How does a small helical protein hold on to a patch that is oily in the middle and polar at the rim? The target here, a sulfurtransferase of the TusA family, presents isoleucines, a proline and a phenylalanine alongside lysines, a glutamine and an aspartate. Covering nonpolar surface is generally favorable, but polar groups stripped of water need new partners.

The target sequence is: MEKINCLGEICPIPIIHLQKQIHKIQNGEVIMIITDHSCTLSSIKDFCKKHTFSYQSEEVITGVWEIEVYKTL

The starting design, an 81-residue minibinder, is: SNSPKDEARVQRLVNEFSAELTPIVLEAEDTPASKRRVARKAAKVAKEMQAVVNKYSPKLKAVRKLRKLLRAANSFIADLN

Folding the sequences together gives this model.
């Protein structure tokens, strides 16, 4: 599982990073985004809807989310 | 100058550019027509961001954030072409 540390990065910078990983996700890799911006979580939801990907998010401490993105089976 | 008013103004512009760019980035698809359209929209916003970077002191924290956002936008545009 590849982790992309996006702490301190404003939208849409984390989405720009995630888009570079689309072919990996389509090939079955799981990509994790680590963010402290709630707009990134919202943008990942939209990104997943567009590409028919799935996500799972966890607020691991207050204001910090770990978001796993993977292809929908 | 490094005034608190300039800091707040540029930070507001950063928030507006972030909000404007986000749907443009999400619009991108892996087709030539989508890439051209999205690149043109993103380039227009990047030109506006560059104008703000040129207008305000590089010492402002918000200008440093804007330069980072602008660099990301330009990288995104380059990857579409």
């Amino acid at each position: 599982m590849e982790k992309i540390n996006c702490l301190g990065e404003i939208c849409p910078i984390p989405i720009i990073h995630l888009q570079k990983q689309i072919h990996k996700i389509q090939n079955g890799e799981v990509i994790m985004i680590i963010t402290d911006h709630s707009c990134t979580l919202s943008s990942i939801k939209d990104f997943c809807k567009k590409h028919t990907f799935s996500y799972q998010s966890e607020e691991v401490i207050t204001g910090v989310w770990e978001i796993e993105v993977y292809k929908t089976l | 100058s490094n005034s608190p008013k300039d800091e707040a103004r540029v930070q507001r512009l950063v928030n507006e550019f972030s909000a404007e760019l986000t749907p443009i980035v999400l619009e991108a698809e892996d087709t030539p027509a989508s890439k051209r359209r999205v690149a043109r929209k993103a380039a227009k916003v990047a030109k506006e961001m560059q104008a703000v970077v040129n207008k305000y002191s590089p010492k402002l924290k918000a200008v440093r954030k804007l330069r980072k956002l602008l660099r990301a936008a330009n990288s995104f545009i380059a990857d579409l072409n």

Every structure and every shift in binding here is computed, not measured. Each trial mutates the best design so far, called the parent.

At the start, the binder's first helix lays L21, T22 and V25 against target P12. Binder V25 also meets target I15, I16 and Q19, and binder L26 rests on target D46 and F47. Binder S18 hydrogen-bonds to the backbone of target C11, while target K50 has a backbone hydrogen bond with binder E27 and a salt bridge with binder E29. From the third helix, L69 covers target I10 and I13, A72 meets target I13, and F76 meets target I16.

Trial 1 makes S18F, L26V and K68L, and against the parent the variant ranks far lower for predicted binding. No reliable pose emerges, so the new contacts are unknown. Phenylalanine lacks the hydroxyl that S18 offers target C11, and valine has less reach toward target D46 and F47, but neither mutation can be singled out.

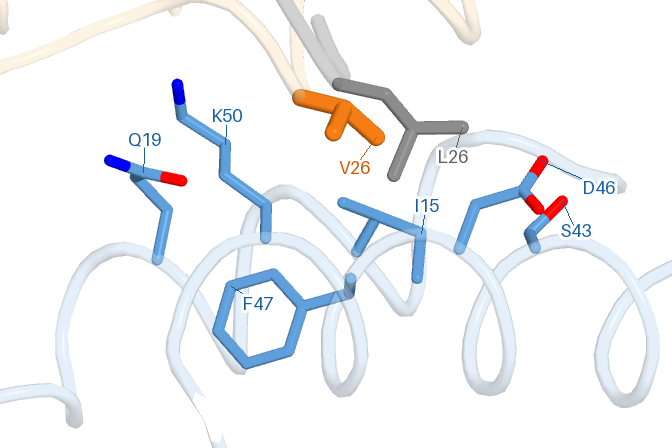
Binder L26V near target D46 and F47, with the old side chain gray, the new one orange and target residues blue. Each close-up shows one of several predicted models, with close polar atoms joined by dashes; the text follows the consensus of the predictions, so the two can differ.

What P23A and A28D do in trial 2 is sharply reduce predicted binding. Binder position 23 has no stable contact either way, and D28, in the loop after the first helix, only grazes the target. Yet binder V25, L26 and E27 lose their contacts with target P12, D46 and K50, respectively, suggesting that the end of the helix sits differently.

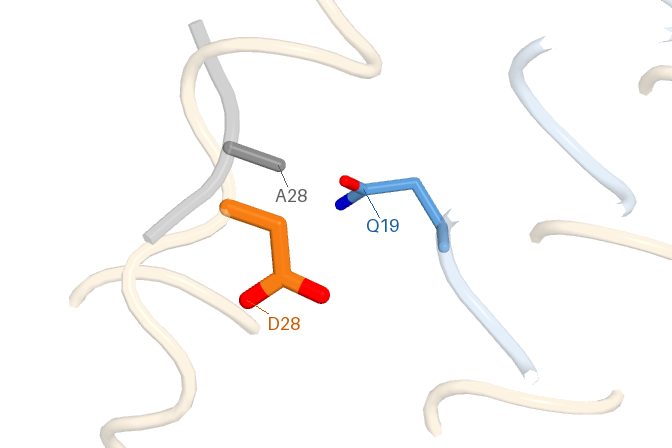
Binder A28D beside target Q19.

With R12K, R36K and N54K in trial 3, the modelled complex stays about as strong as before. None of these positions in the binder's first two helices engages the target before or after, and the starting design remains the parent.

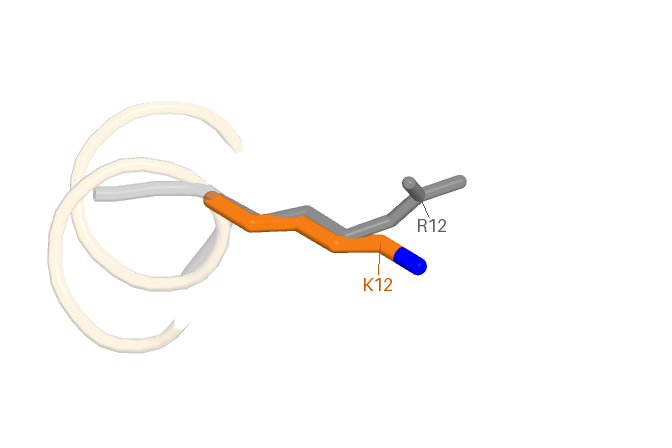
Binder R12K, with no target residue close enough to draw.

In trial 4, N54K and K65L render the binder stickier toward the target in the prediction, and both are carried forward. Neither position holds a steady contact in this comparison, so the contacts do not explain the gain. Leucine does suit a helix, and here it adds nonpolar surface one turn from binder L69.

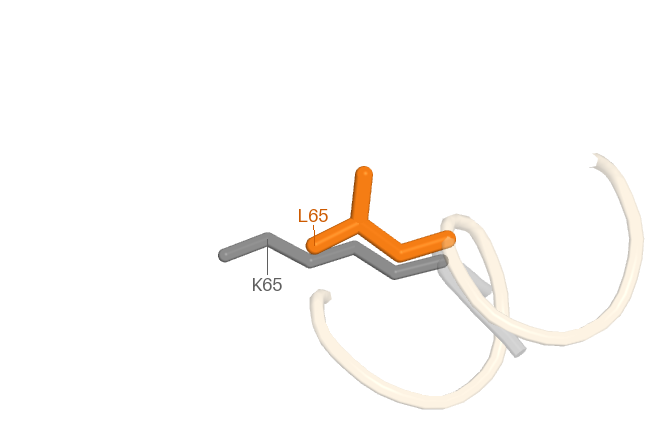
Binder K65L, with no target residue within drawing range.

Where P23A and A33E are made, in trial 5, predicted affinity falls steeply. Neither site contacts the target steadily, yet binder V25 lets go of target P12 and Q19, and binder E27 of target K50. A new salt bridge from binder K68 to target E9 does not compensate. Both P23A variants fare badly, so the proline may shape the first helix to fit, though each carries another mutation.

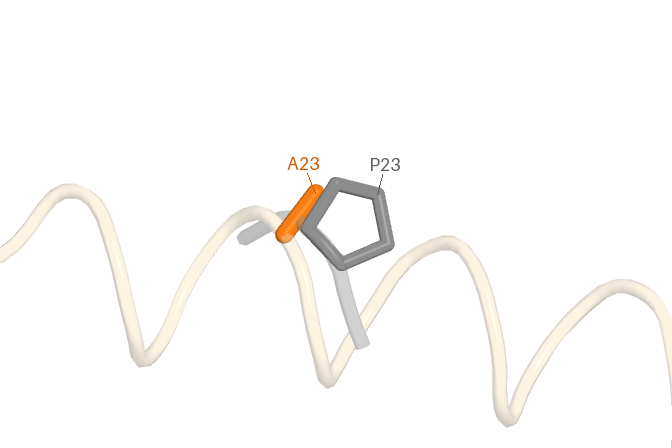
Binder P23A, with no target residue near enough to show.

Trial 6 brings T22V and S57N, which rank far below the parent for predicted binding. Binder V22 keeps target P12 and adds C11, while loop position 57 stays out of contact. Target P12 also loses binder V25 and gains binder L69. Exchanging threonine's hydroxyl for a methyl may disturb the seating around that proline, even though the size hardly changes.

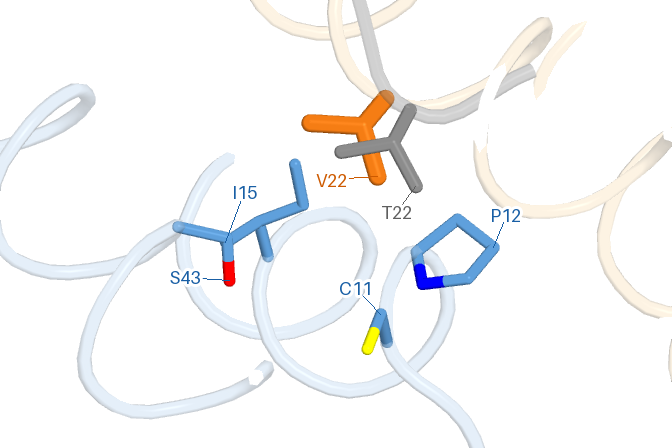
Binder T22V among target C11, P12, I15 and S43.

The effect of R12K and A28L in trial 7 is to boost predicted binding, and both join the parent. Binder position 12 remains off the interface. In the outgoing parent, A28 has a backbone hydrogen bond with target K50, whereas L28 only brushes target Q19 and K50. Since R12K was part of a neutral trial, leucine is the likelier contributor, but such light contacts hardly account for the gain.

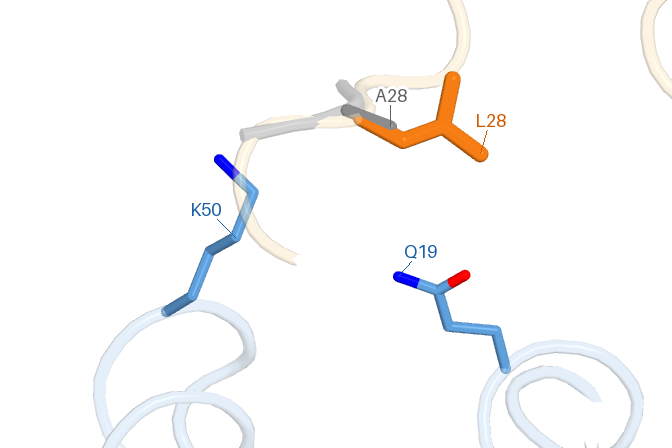
Binder A28L beside target Q19 and K50.

Owing to L65K, A72I and S75E in trial 8, the modelled complex weakens greatly. In the current parent, L65 rests on target I10, a contact that lysine gives up. Binder E75 loses serine's faint touch on target K20, and binder I72 still meets target I13. The bulkier isoleucine may shift the binder, which would fit the separation of binder T22 from target P12.

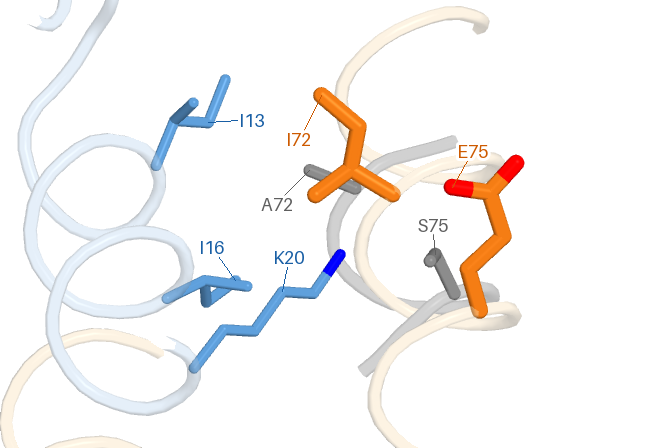
Binder A72I and S75E with target I13, I16 and K20.

In trial 9, L26N and L65Y are predicted to make the binder far less sticky. Binder N26 trades leucine's packing against target F47 for a backbone hydrogen bond with target K50. Binder Y65 keeps target I10 and bonds to the backbone of target G8, while binder T22 again leaves target P12. The added hydrogen bonds apparently fail to repay the lost nonpolar contact.

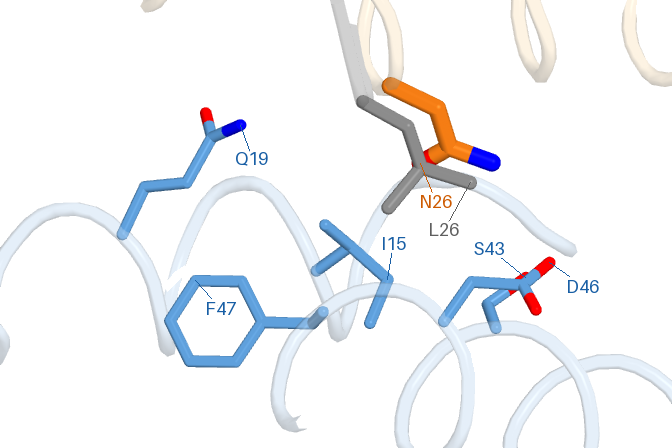
Binder L26N among target I15, Q19, S43, D46 and F47.

Where L65F, S75N and D79A are made, in trial 10, predicted affinity drops. Binder F65 leaves target I10 and merely skims G8, binder N75 makes no lasting contact, and binder A79 cannot keep aspartate's salt bridge to target K20. Either the lost packing or the lost charge pair could contribute.

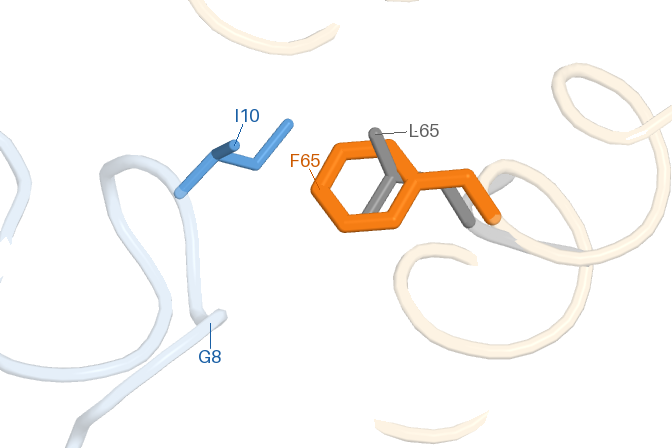
Binder L65F near target G8 and I10.

Trial 11 combines A33K, K54N and L65K, and ranks about level with the parent for predicted binding, so the parent is kept. Binder positions 33 and 54 stay off the target, and K65 gives up target I10. This undoes both mutations of trial 4 at no evident cost. Unless A33K compensates, the contact made by binder L65 seems dispensable in this background.

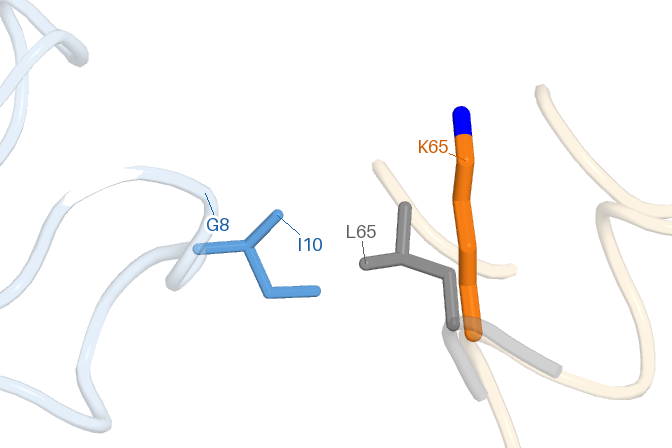
Binder L65K near target G8 and I10.

What R36K, S75D and F76Y do in trial 12 is raise predicted binding, and all three are carried forward. Binder K36 and D75 have no steady partner. Binder Y76 preserves the ring's packing against target I16 and adds a hydrogen bond to target Q19. Tyrosine suits such a border between nonpolar and polar surface, making it the most plausible contributor, although it is not tested alone.

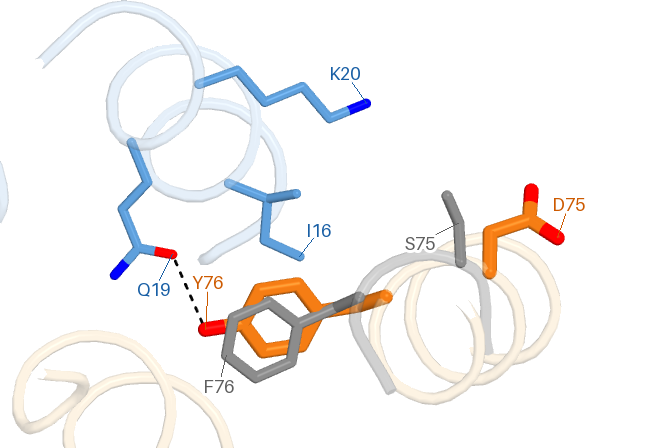
Binder F76Y and S75D with target I16, Q19 and K20.

With L28Q and E29Y in trial 13, the predicted complex becomes much weaker. Binder position 28 moves from target Q19, where leucine now lies, to target K50. Binder Y29 has no charge to sustain the salt bridge with that lysine, and binder Y76 loses its bond to target Q19. A new salt bridge between binder D75 and target K20 appears insufficient to offset these losses.

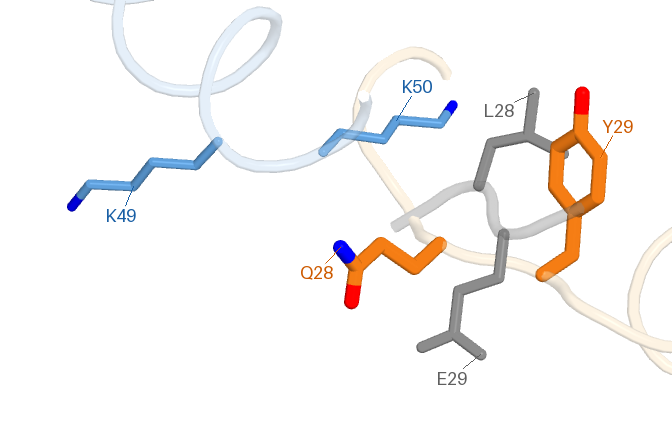
Binder L28Q and E29Y near target K49 and K50, with the old binder laid onto the new pose.

In trial 14, S18I and D79L leave the modelled binder much less sticky. Binder I18 lies against target I10 and C11 but forfeits serine's hydrogen bond, while position 79 only grazes target K20 either way. Binder V25 also loses target I16, and binder L69 loses target I13. Together with trial 1, this suggests that position 18 favors a small polar side chain.

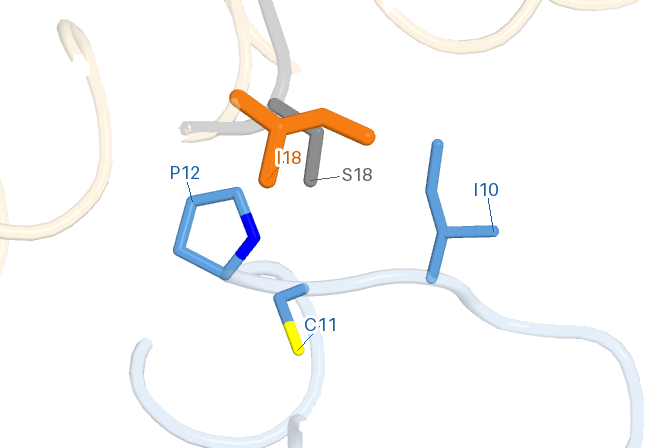
Binder S18I beside target I10, C11 and P12.

Where L65E, A72L and Y76L are made, in trial 15, expected affinity plunges. The parent's residues cover target I10, I13 and I16, respectively, but the variant cannot be placed with confidence. Adding charge, adding bulk and removing a ring may together spoil the third helix's fit to these isoleucines.

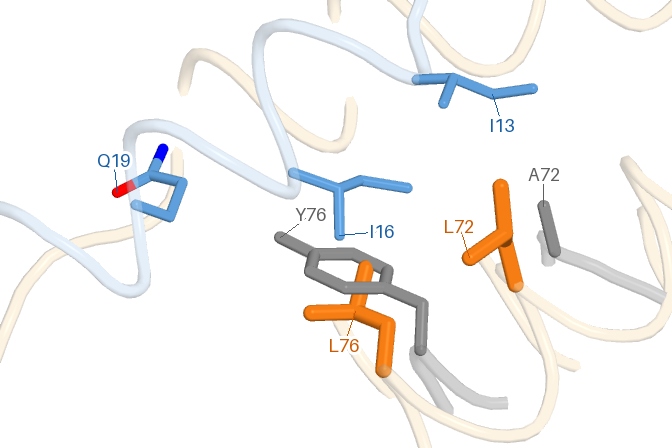
Binder A72L and Y76L with target I13, I16 and Q19.

Trial 16 introduces V14S and Y76M, and ranks far behind the parent for computed binding. Binder position 14 has only glancing contact with target I10 in both designs. Binder M76 still reaches target I16 but loses the hydrogen bond to Q19, suggesting that a flexible nonpolar chain is a poor substitute for tyrosine's ring and hydroxyl.

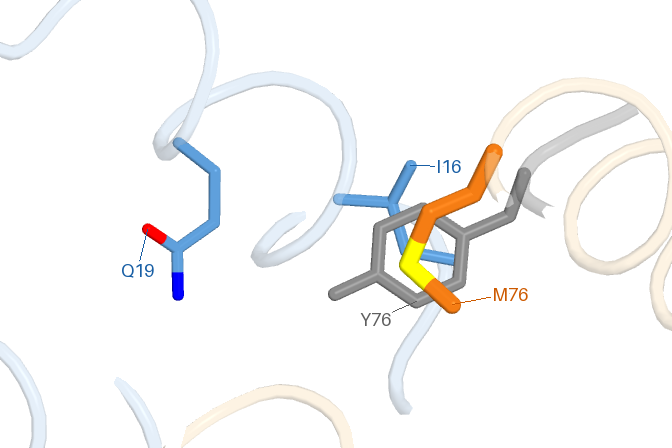
Binder Y76M beside target I16 and Q19.

The effect of E29Y and L69W in trial 17 is to cut predicted binding severely. Binder Y29 leans on target K50 in place of the salt bridge. Binder W69 keeps target I10 and I13 and adds P12, but binder L65 loses target I10, perhaps through crowding. Both E29Y variants fare badly, which points toward the charge pair without isolating it.

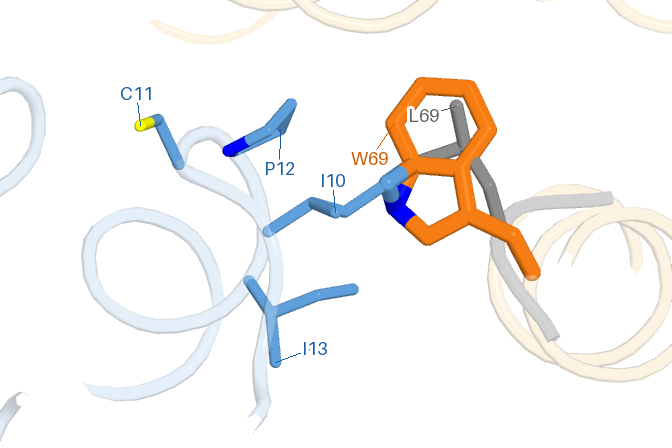
Binder L69W among target I10, C11, P12 and I13.

With R40K, A78K and N81Q in trial 18, the modelled complex holds about as well as before, and the mutations are not adopted. None of these binder positions has a steady target contact before or after. Binder Y76 gains some packing against target Q19, to no evident benefit.

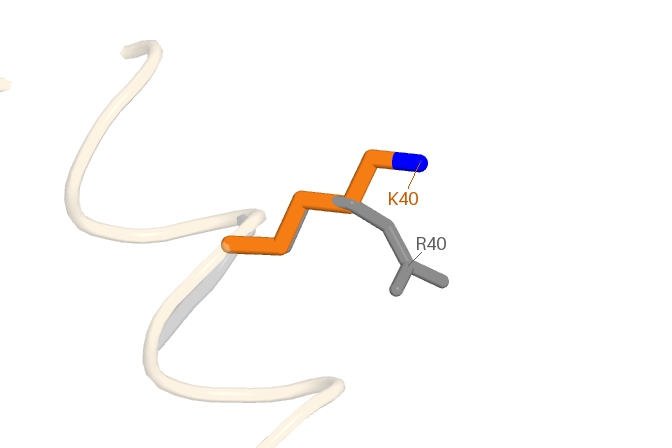
Binder R40K, with no target residue close enough to appear.

The best design overall is the one from trial 12, which carries R12K, A28L, R36K, N54K, K65L, S75D and F76Y. Its predicted binding is far better than that of the start, and its interface is modelled with confidence.

Its sequence is: SNSPKDEARVQKLVNEFSAELTPIVLELEDTPASKKRVARKAAKVAKEMQAVVKKYSPKLKAVRLLRKLLRAANDYIADLN

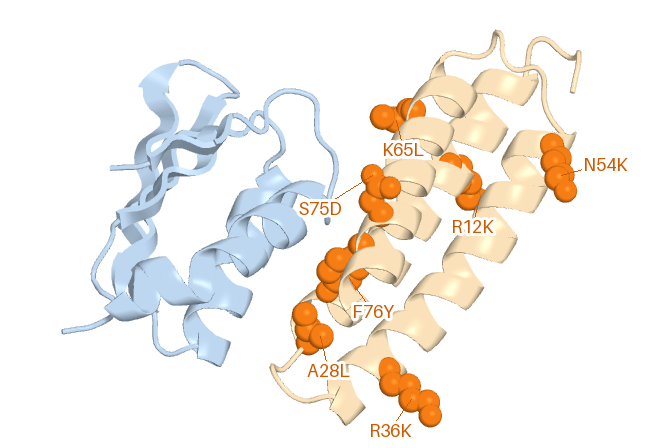
The whole final complex, with the target pale blue, the binder pale orange and side chains that differ from the start as orange spheres.

For this target, the predictions favor a closely fitted nonpolar center with polar partners around it, although grouped mutations make each assignment an inference. On the binder's first helix, L21, T22 and V25 cover target P12, and nonpolar L26 covers target F47. On the third, leucine at 69 and a small alanine at 72 fit against target I13. Leucines at binder positions 28 and 65 add contact with target Q19 and I10, respectively, though the one at 65 appears optional.

At the rim, the favored binder residues are serine at 18 for the backbone of target C11, an acidic side chain at 29 for target K50, and tyrosine at 76 to span target I16 and Q19. Changes away from the interface are often tolerated, but binder P23 seems worth keeping. The predictions disfavor variants that add bulk at binder positions 18, 69 or 72, put valine at 22, replace L26 with a shorter or polar residue, remove the charge at 29, or give up the aromatic ring at 76.